# Editing an antibody Fv against a bacterial Activator of Hsp90 ATPase 1 family protein

The binder covered a stretch of β-sheet and neighbouring loops on the target, a bacterial Activator of Hsp90 ATPase 1 family protein. This surface mixed aromatic and aliphatic side chains with several acidic ones. Every structure and binding outcome here was computed, not measured.

Target sequence: MKQIPSAPEIAIVSGDFEQFSPQELYDYFTQVDLLTQWWPKEAEIDLKVGGQYRMSWPENDWHLRGEYTALEPGVHLGFTWAWDHEPSNSLRKQVDIWFQPLFENGGRLAAHHGPFDTSENDQSSRQGIVEGWIHFGMRLAGLKDGNSE

Starting Fv: VH: DVQLQESGPSLVKPSQTLSLTCSVTGDSIRRNYWSWIRKFPGNRLEYMGYVFSPPFTNYNPSLKSRISITRDTSKNQYYLDLNSVTTEDTATYYCANNDLYYWGQGTLVTVSA VL: DIVLTQSPATLSVTPGNSVSLSCRASQSVDKELHWYQQKSHESPRLLIKFASSLASGIPSRFSGSGSGTDFTLSINSVETEDFGMYFCQQSFGTLTTFGGGTKLEIK

Co-folded model of the target and the binder:
Amino acid sequence: MKQIPSAPEIAIVSGDFEQFSPQELYDYFTQVDLLTQWWPKEAEIDLKVGGQYRMSWPENDWHLRGEYTALEPGVHLGFTWAWDHEPSNSLRKQVDIWFQPLFENGGRLAAHHGPFDTSENDQSSRQGIVEGWIHFGMRLAGLKDGNSE
Amino acid sequence: DVQLQESGPSLVKPSQTLSLTCSVTGDSIRRNYWSWIRKFPGNRLEYMGYVFSPPFTNYNPSLKSRISITRDTSKNQYYLDLNSVTTEDTATYYCANNDLYYWGQGTLVTVSA
Amino acid sequence: DIVLTQSPATLSVTPGNSVSLSCRASQSVDKELHWYQQKSHESPRLLIKFASSLASGIPSRFSGSGSGTDFTLSINSVETEDFGMYFCQQSFGTLTTFGGGTKLEIK
Repeated sequence: MKQIPSAPEIAIVSGDFEQFSPQELYDYFTQVDLLTQWWPKEAEIDLKVGGQYRMSWPENDWHLRGEYTALEPGVHLGFTWAWDHEPSNSLRKQVDIWFQPLFENGGRLAAHHGPFDTSENDQSSRQGIVEGWIHFGMRLAGLKDGNSE
Repeated sequence: DVQLQESGPSLVKPSQTLSLTCSVTGDSIRRNYWSWIRKFPGNRLEYMGYVFSPPFTNYNPSLKSRISITRDTSKNQYYLDLNSVTTEDTATYYCANNDLYYWGQGTLVTVSA
Repeated sequence: DIVLTQSPATLSVTPGNSVSLSCRASQSVDKELHWYQQKSHESPRLLIKFASSLASGIPSRFSGSGSGTDFTLSINSVETEDFGMYFCQQSFGTLTTFGGGTKLEIK
């Protein structure tokens, strides 16, 4: 995955997954047993529009919560984004992930993540989000490379 | 099965706006990124840009002051507008999907006085 | 911009002989390099995706190799239907770019 140039208020990251169809990519975000193979260590999902989710990385004490805003299998996944360690009055962010065919058998995803204000702290958070998408996207791609241990 | 077809004028005068339409069948344009590419005389291909859900577009920096790519999901069409054309904009224009797997047939646009 | 340099510009070959076409990138594109064929009055057709994966319906006499900056399209035993233009295209950068093309013509 790689960062796509964008306004400072939004982070855009895109990745090409030759071994994953659009539907498979969507499933790796929405099925707990697939999602926990590459992204969070633990997850709970109520998969409906307005349904809530929780994701956790216990080793880092990272706990993410939100609700689903769009569920279109193999096409579009939307959800809100809030860390438990952030103040309760923090503005929730929105993530929209678009999935597309890549040639005959692959998939492309694009994650649109924001908004971010122009403050130094929030721009640092934006950079961290970009780095996180790139890091975990490599783990997702690696699940099918045949060299995984 | 996805099919793309370009339509628009074949002759445009210098300084005018070149406007083309891509009609898509076999898929909804709302879910994907959709591209314009052109081939100059001499067989040089240039990627012009793509459109996605507004405001998300990506344009070739060499064209960014002159290009606009828009869509109409109700008609399942997307559009190219290239402003202030010169004879150097004479080319065959193609619409294509985001991974450049499906292409339209191409339409030759000549810019001439 | 990532510049793709194709060589040679024109390649003359007798049918039945084998050829190799070169594409060199100005910076690494990993394996995100694709090959297209364009015959006269036709749209480009995908031949090879991701440097080496043959597209559906493409004859096995076509093959691709390389990664990073140096890529090769090979055609074993060229047939008369293979004459035309060949382009490489990269999808690694934020701006998609094409090579200048190689014209494959009968000797």

Residues are numbered sequentially along each chain, not by an antibody scheme. Each variant was made from, and compared with, the best design so far, called the template.

## 1. Heavy-chain N58D, light-chain T94W

In silico, the affinity of the heavy-chain N58D, light-chain T94W variant improved over the starting design. In CDR-L3, Thr94 had packed on target Pro5, and the larger tryptophan reached target Ile4 too, plausibly burying more nonpolar surface. In CDR-H2, Asp58 grazed Ile4, where asparagine had made no steady contact. Light-chain Ser91 also gained a hydrogen bond to target Asp16. Neither edit was isolated, and both entered the template.

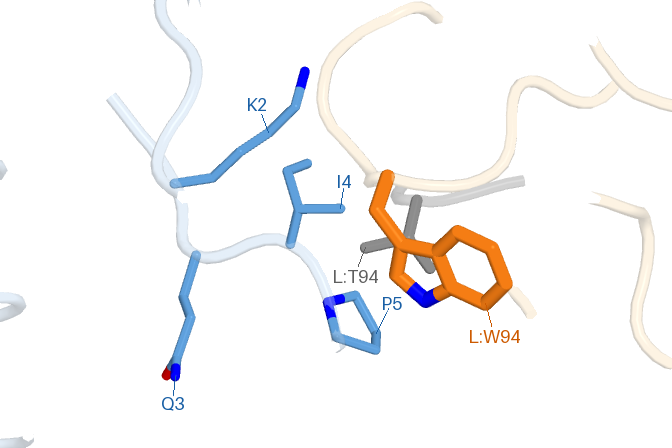
Light-chain T94W beside target Lys2, Gln3, Ile4 and Pro5, with the old side chain gray, the new one orange and target residues blue. Throughout, dashed lines are the polar contacts of just the one model drawn; a bond that most other predictions lack is treated as absent in the text.

## 2. Heavy-chain R31K and Y101Q, light-chain W94T

Heavy-chain R31K and Y101Q with light-chain W94T were flagged as probably far looser than the template, and no reliable pose emerged. Arg31 in CDR-H1 had only brushed the target, but Tyr101 in CDR-H3 had packed on target Phe103 and Glu104 and hydrogen-bonded to the latter. Losing that ring together with Trp94 may have stripped too much packing. The template stood.

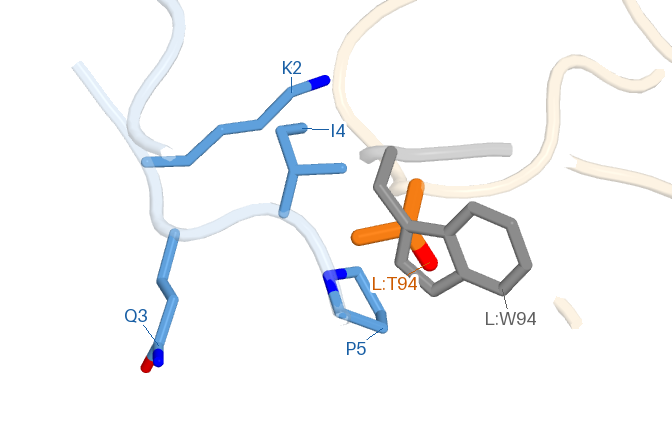
Light-chain W94T beside target Lys2, Gln3, Ile4 and Pro5.

## 3. Heavy-chain R31F and Y101R, light-chain F50V

For heavy-chain R31F and Y101R with light-chain F50V, the computed binding call was sharply weakened, and the edits were dropped. Phe50 in CDR-L2 had lain against target Glu18, Leu102 and Phe103. Replacing it and Tyr101 removed aromatic partners of Phe103, a possible cause, though the model could not place the variant with confidence.

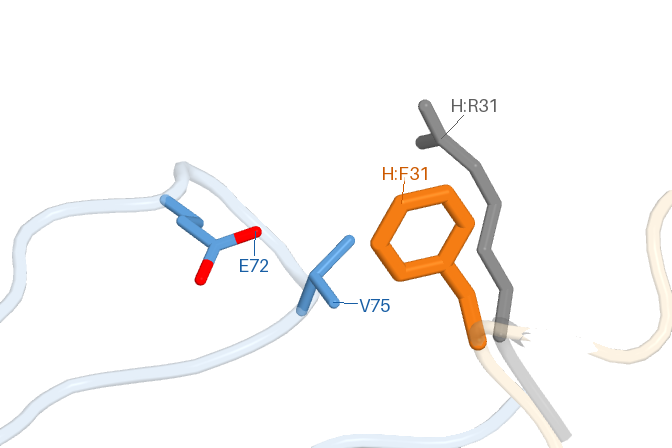
Heavy-chain R31F near target Glu72 and Val75, with the variant laid onto the template's pose.

## 4. Heavy-chain Y33E, light-chain E32Y

Swapping in heavy-chain Y33E and light-chain E32Y was predicted to leave a weaker binder. Locally, both looked reasonable: Glu33 in CDR-H1 added a hydrogen bond to target Gln100, and Tyr32 in CDR-L1 replaced a like-charge approach to target Asp16 with packing. Light-chain Lys31 gained a salt bridge to target Glu18. However, light-chain Ser53 lost its hydrogen bond to Glu18, and heavy-chain Asn98 lost packing and a backbone hydrogen bond with target Arg108. Neither edit was kept.

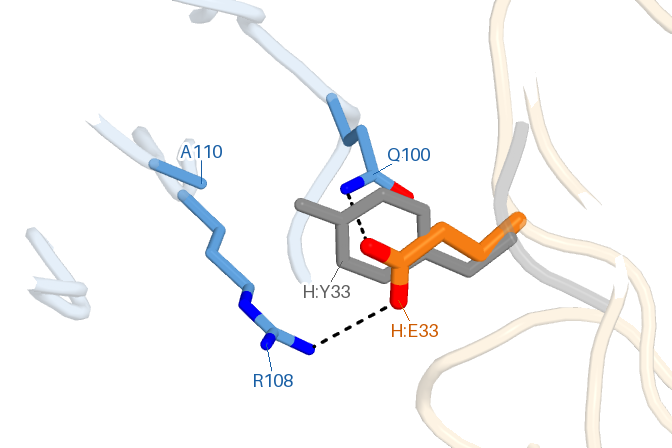
Heavy-chain Y33E beside target Gln100, Arg108 and Ala110.

## 5. Heavy-chain F52V and S53I

Heavy-chain F52V and S53I seemed to diminish predicted affinity. Phe52 in CDR-H2 had packed on target Trp98, which the shorter valine apparently could not reach, and Ile53 merely grazed it, as serine had. Heavy-chain Asn98 again lost contacts with target Arg108. A new salt bridge from light-chain Glu32 to target Lys2 did not compensate, so the template remained.

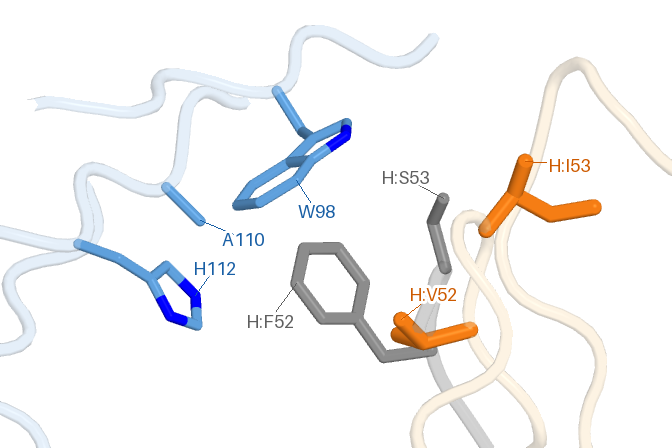
Heavy-chain F52V and S53I near target Trp98, Ala110 and His112.

## 6. Light-chain A55H and W94T

In silico, the affinity of the light-chain A55H, W94T variant declined steeply, leaving no trustworthy pose. Ala55 in CDR-L2 had just touched target Glu104, so histidine may have crowded that loop, while threonine gave up the tryptophan that covered target Ile4 and Pro5. Both edits were discarded.

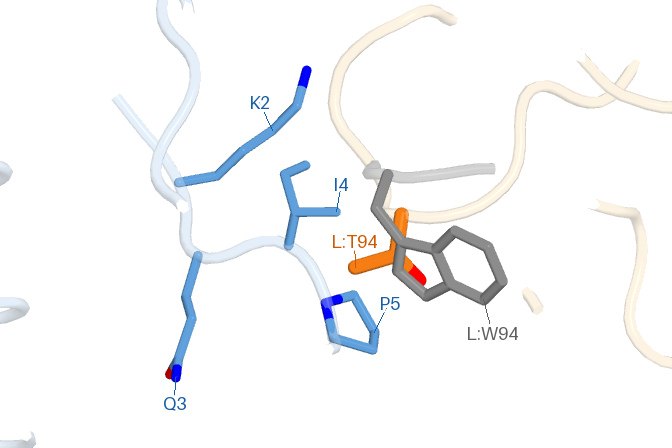
Light-chain W94T near target Lys2, Gln3, Ile4 and Pro5, with the variant superposed on the template's pose.

## 7. Heavy-chain F56Y, light-chain F50I and G93E

Heavy-chain F56Y with light-chain F50I and G93E was flagged as probably far tighter than the template. In CDR-H2, Phe56 had packed on target His112, and tyrosine extended this to Ile10 and Ile12. Ile50 kept target Glu18 and Phe103 but lost Leu102. Glu93 in CDR-L3, like the glycine before it, only skimmed target Lys2.

Heavy-chain Arg30 gained a salt bridge to target Glu72 and packing on Trp98, and heavy-chain Arg31 reached target Pro101, although some packing on target Gln100 and Arg108 disappeared. The heavy chain may have settled better onto the sheet, but no single edit could be credited. All were carried forward.

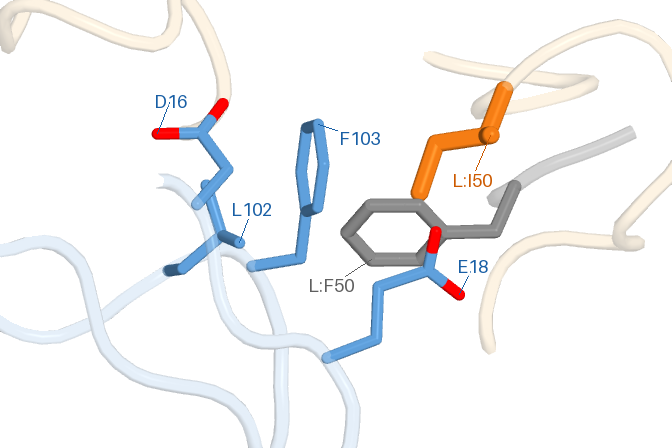
Light-chain F50I beside target Asp16, Glu18, Leu102 and Phe103.

## 8. Heavy-chain Y33E, light-chain I50F

For heavy-chain Y33E with light-chain I50F, the computed binding call was greatly weakened. Phe50 recovered target Leu102. Tyr33, however, had been hydrogen-bonding to target His112 in this template, and glutamate engaged target Gln100 instead. Heavy-chain Arg30, Arg31 and Asn32 all lost packing, suggesting that CDR-H1 had been unseated. The variant was set aside.

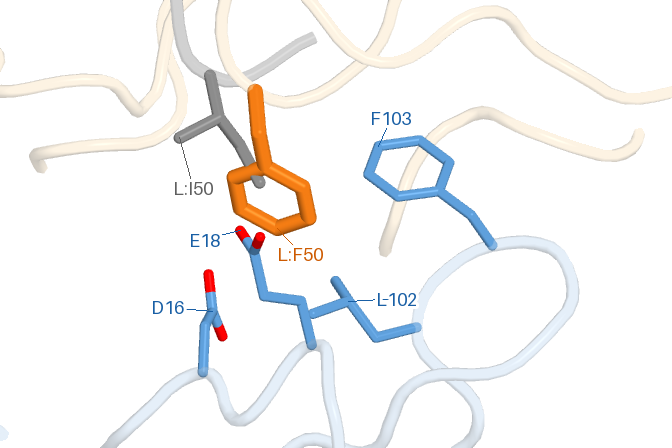
Light-chain I50F near target Asp16, Glu18, Leu102 and Phe103.

## 9. Heavy-chain Y33E, light-chain E93G

Swapping in heavy-chain Y33E and light-chain E93G was predicted to leave a much weaker binder, with no dependable pose. The tyrosine that bonded to target His112 was gone. Glu93 had made little contact, though glycine might have loosened its loop. The template was unchanged.

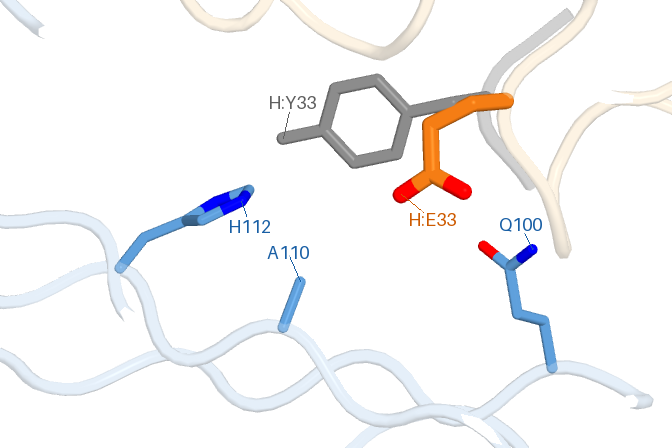
Heavy-chain Y33E near target Gln100, Ala110 and His112, with the variant overlaid on the template's pose.

## 10. Heavy-chain F52Y and D99R

Heavy-chain F52Y and D99R seemed to diminish predicted affinity severely and were not kept. Asp99 in CDR-H3 had packed on target Leu102 and Phe103 and hydrogen-bonded to the Phe103 backbone. A long, positive arginine would be a poor substitute for that compact acceptor. The new hydroxyl at position 52 might also have crowded target Trp98 or His112. Without a confident pose, both explanations remained conjecture.

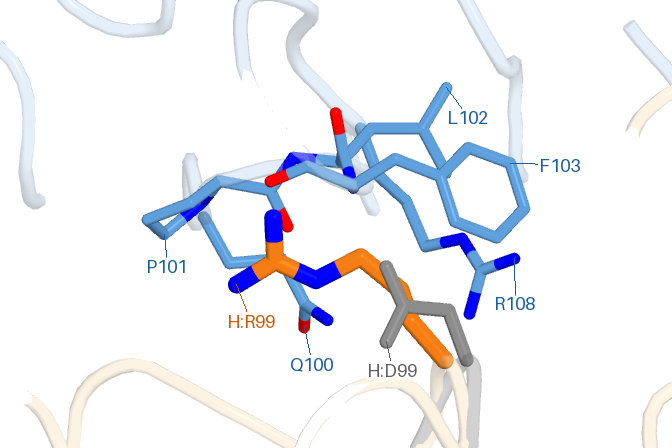
Heavy-chain D99R near target Gln100, Pro101, Leu102, Phe103 and Arg108, with the variant laid onto the template's pose.

## 11. Heavy-chain R31W and Y101I

In silico, the affinity of the heavy-chain R31W, Y101I variant fell far below the template's, and its placement was uncertain. Arg31 had rested on target Val75, Trp98 and Pro101, where a rigid indole may have fitted poorly. Isoleucine lacked the ring and hydroxyl that Tyr101 had offered target Phe103 and Glu104. Positions 31 and 101 had always changed together, so their effects could not be separated. The template stayed.

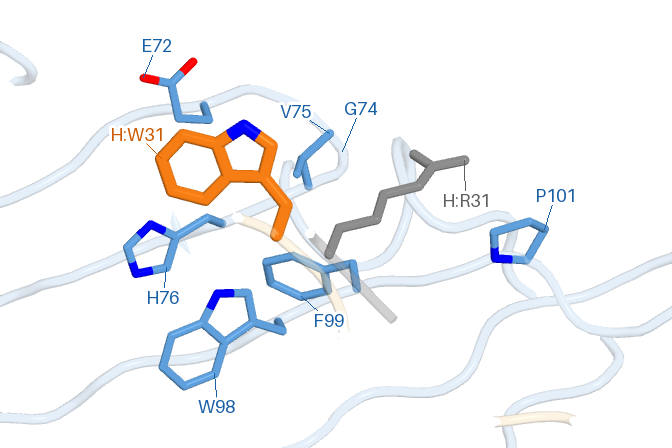
Heavy-chain R31W among target Glu72, Gly74, Val75, His76, Trp98, Phe99 and Pro101.

## 12. Light-chain I50F and F92Y

Light-chain I50F with F92Y was flagged as probably tighter than the template. The restored ring added target Asp16 and Leu102 to isoleucine's contacts with Glu18 and Phe103. Tyr92 in CDR-L3 kept the same backbone hydrogen bond to target Lys2. Broader packing at position 50 was a plausible, unproven explanation, and the result pointed toward Y33E as the liability in variant 8. Both edits joined the template.

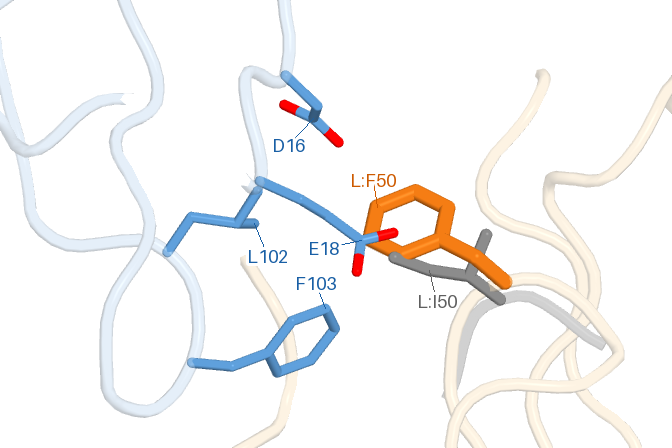
Light-chain I50F beside target Asp16, Glu18, Leu102 and Phe103.

## 13. Heavy-chain Y33E, light-chain A55L

For heavy-chain Y33E with light-chain A55L, the computed binding call was strongly weakened. Leu55 packed on target Glu104, where alanine had made no lasting contact, but Glu33 traded the hydrogen bond to target His112 for a backbone one with Gln100. Heavy-chain Arg30 and Phe52 lost packing on target Trp98 and His112, respectively, and light-chain Trp94 left target Ile4. Neither edit was retained.

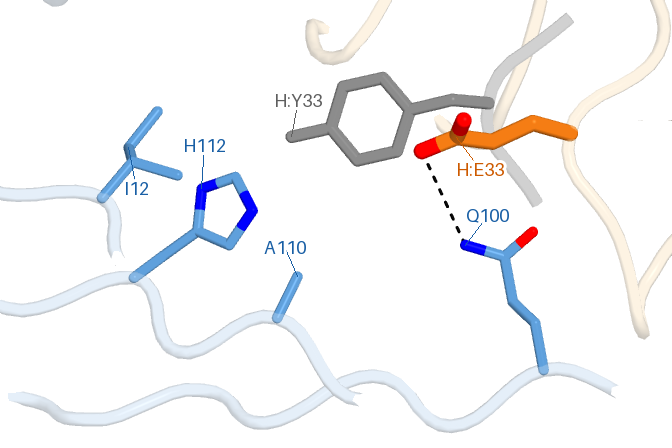
Heavy-chain Y33E near target Ile12, Gln100, Ala110 and His112.

## 14. Heavy-chain Y33E, light-chain E93G

On the updated template, swapping in heavy-chain Y33E and light-chain E93G was predicted to leave a far weaker binder. Glu33 contacted target Gln100 and formed a salt bridge with target Arg108, and light-chain Lys49 gained one with target Glu104. Position 93 still only grazed target Lys2. Yet the Tyr33 bond to target His112 vanished, along with packing by heavy-chain Arg30, Asn32 and Phe52. The added charge pairs apparently could not offset this, and the template stood.

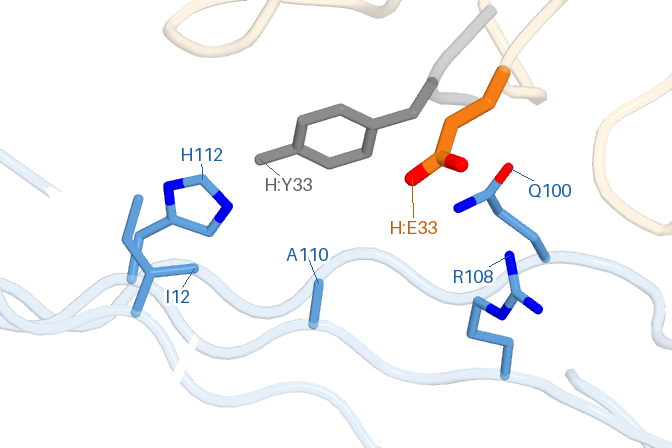
Heavy-chain Y33E beside target Ile12, Gln100, Arg108, Ala110 and His112.

## The best design

Variant 12 was the best overall, with a confidently modelled interface and far stronger predicted binding than the start. It carried heavy-chain F56Y and N58D and light-chain F92Y, G93E and T94W.

Final Fv: VH: DVQLQESGPSLVKPSQTLSLTCSVTGDSIRRNYWSWIRKFPGNRLEYMGYVFSPPYTDYNPSLKSRISITRDTSKNQYYLDLNSVTTEDTATYYCANNDLYYWGQGTLVTVSA VL: DIVLTQSPATLSVTPGNSVSLSCRASQSVDKELHWYQQKSHESPRLLIKFASSLASGIPSRFSGSGSGTDFTLSINSVETEDFGMYFCQQSYEWLTTFGGGTKLEIK

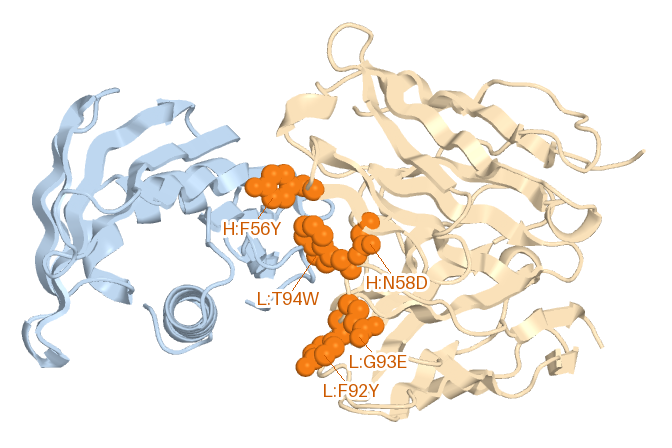
The final complex, with the target pale blue, the binder pale orange and side chains that differ from the start as orange spheres.

## What this target wants

The predictions favored aromatic coverage of the sheet: heavy-chain Phe52 on target Trp98 and His112, Tyr56 on target Ile10, Ile12 and His112, and Tyr33 hydrogen-bonded to His112. Alongside them, heavy-chain Arg30 paired with target Glu72, and Arg31 lay on target Val75 and Trp98.

Target Phe103 was best enclosed by heavy-chain Tyr101 and light-chain His34, Leu46, Lys49 and Phe50, with the short, acidic heavy-chain Asp99 bonding to its backbone. Isoleucine was tolerated at light-chain position 50. Near the target's N-terminus, the models favored bulky light-chain Trp94 on target Ile4 and CDR-L3 backbone hydrogen bonds to target Lys2. Contacts did not explain what, if anything, heavy-chain Asp58 or light-chain Glu93 contributed.

Although edits were never tested singly, the predictions argued against glutamate at heavy-chain position 33, replacing heavy-chain Arg31, Phe52, Asp99 or Tyr101, shrinking light-chain Trp94 and enlarging light-chain Ala55. They favored preserving broad packing over adding salt bridges at its expense.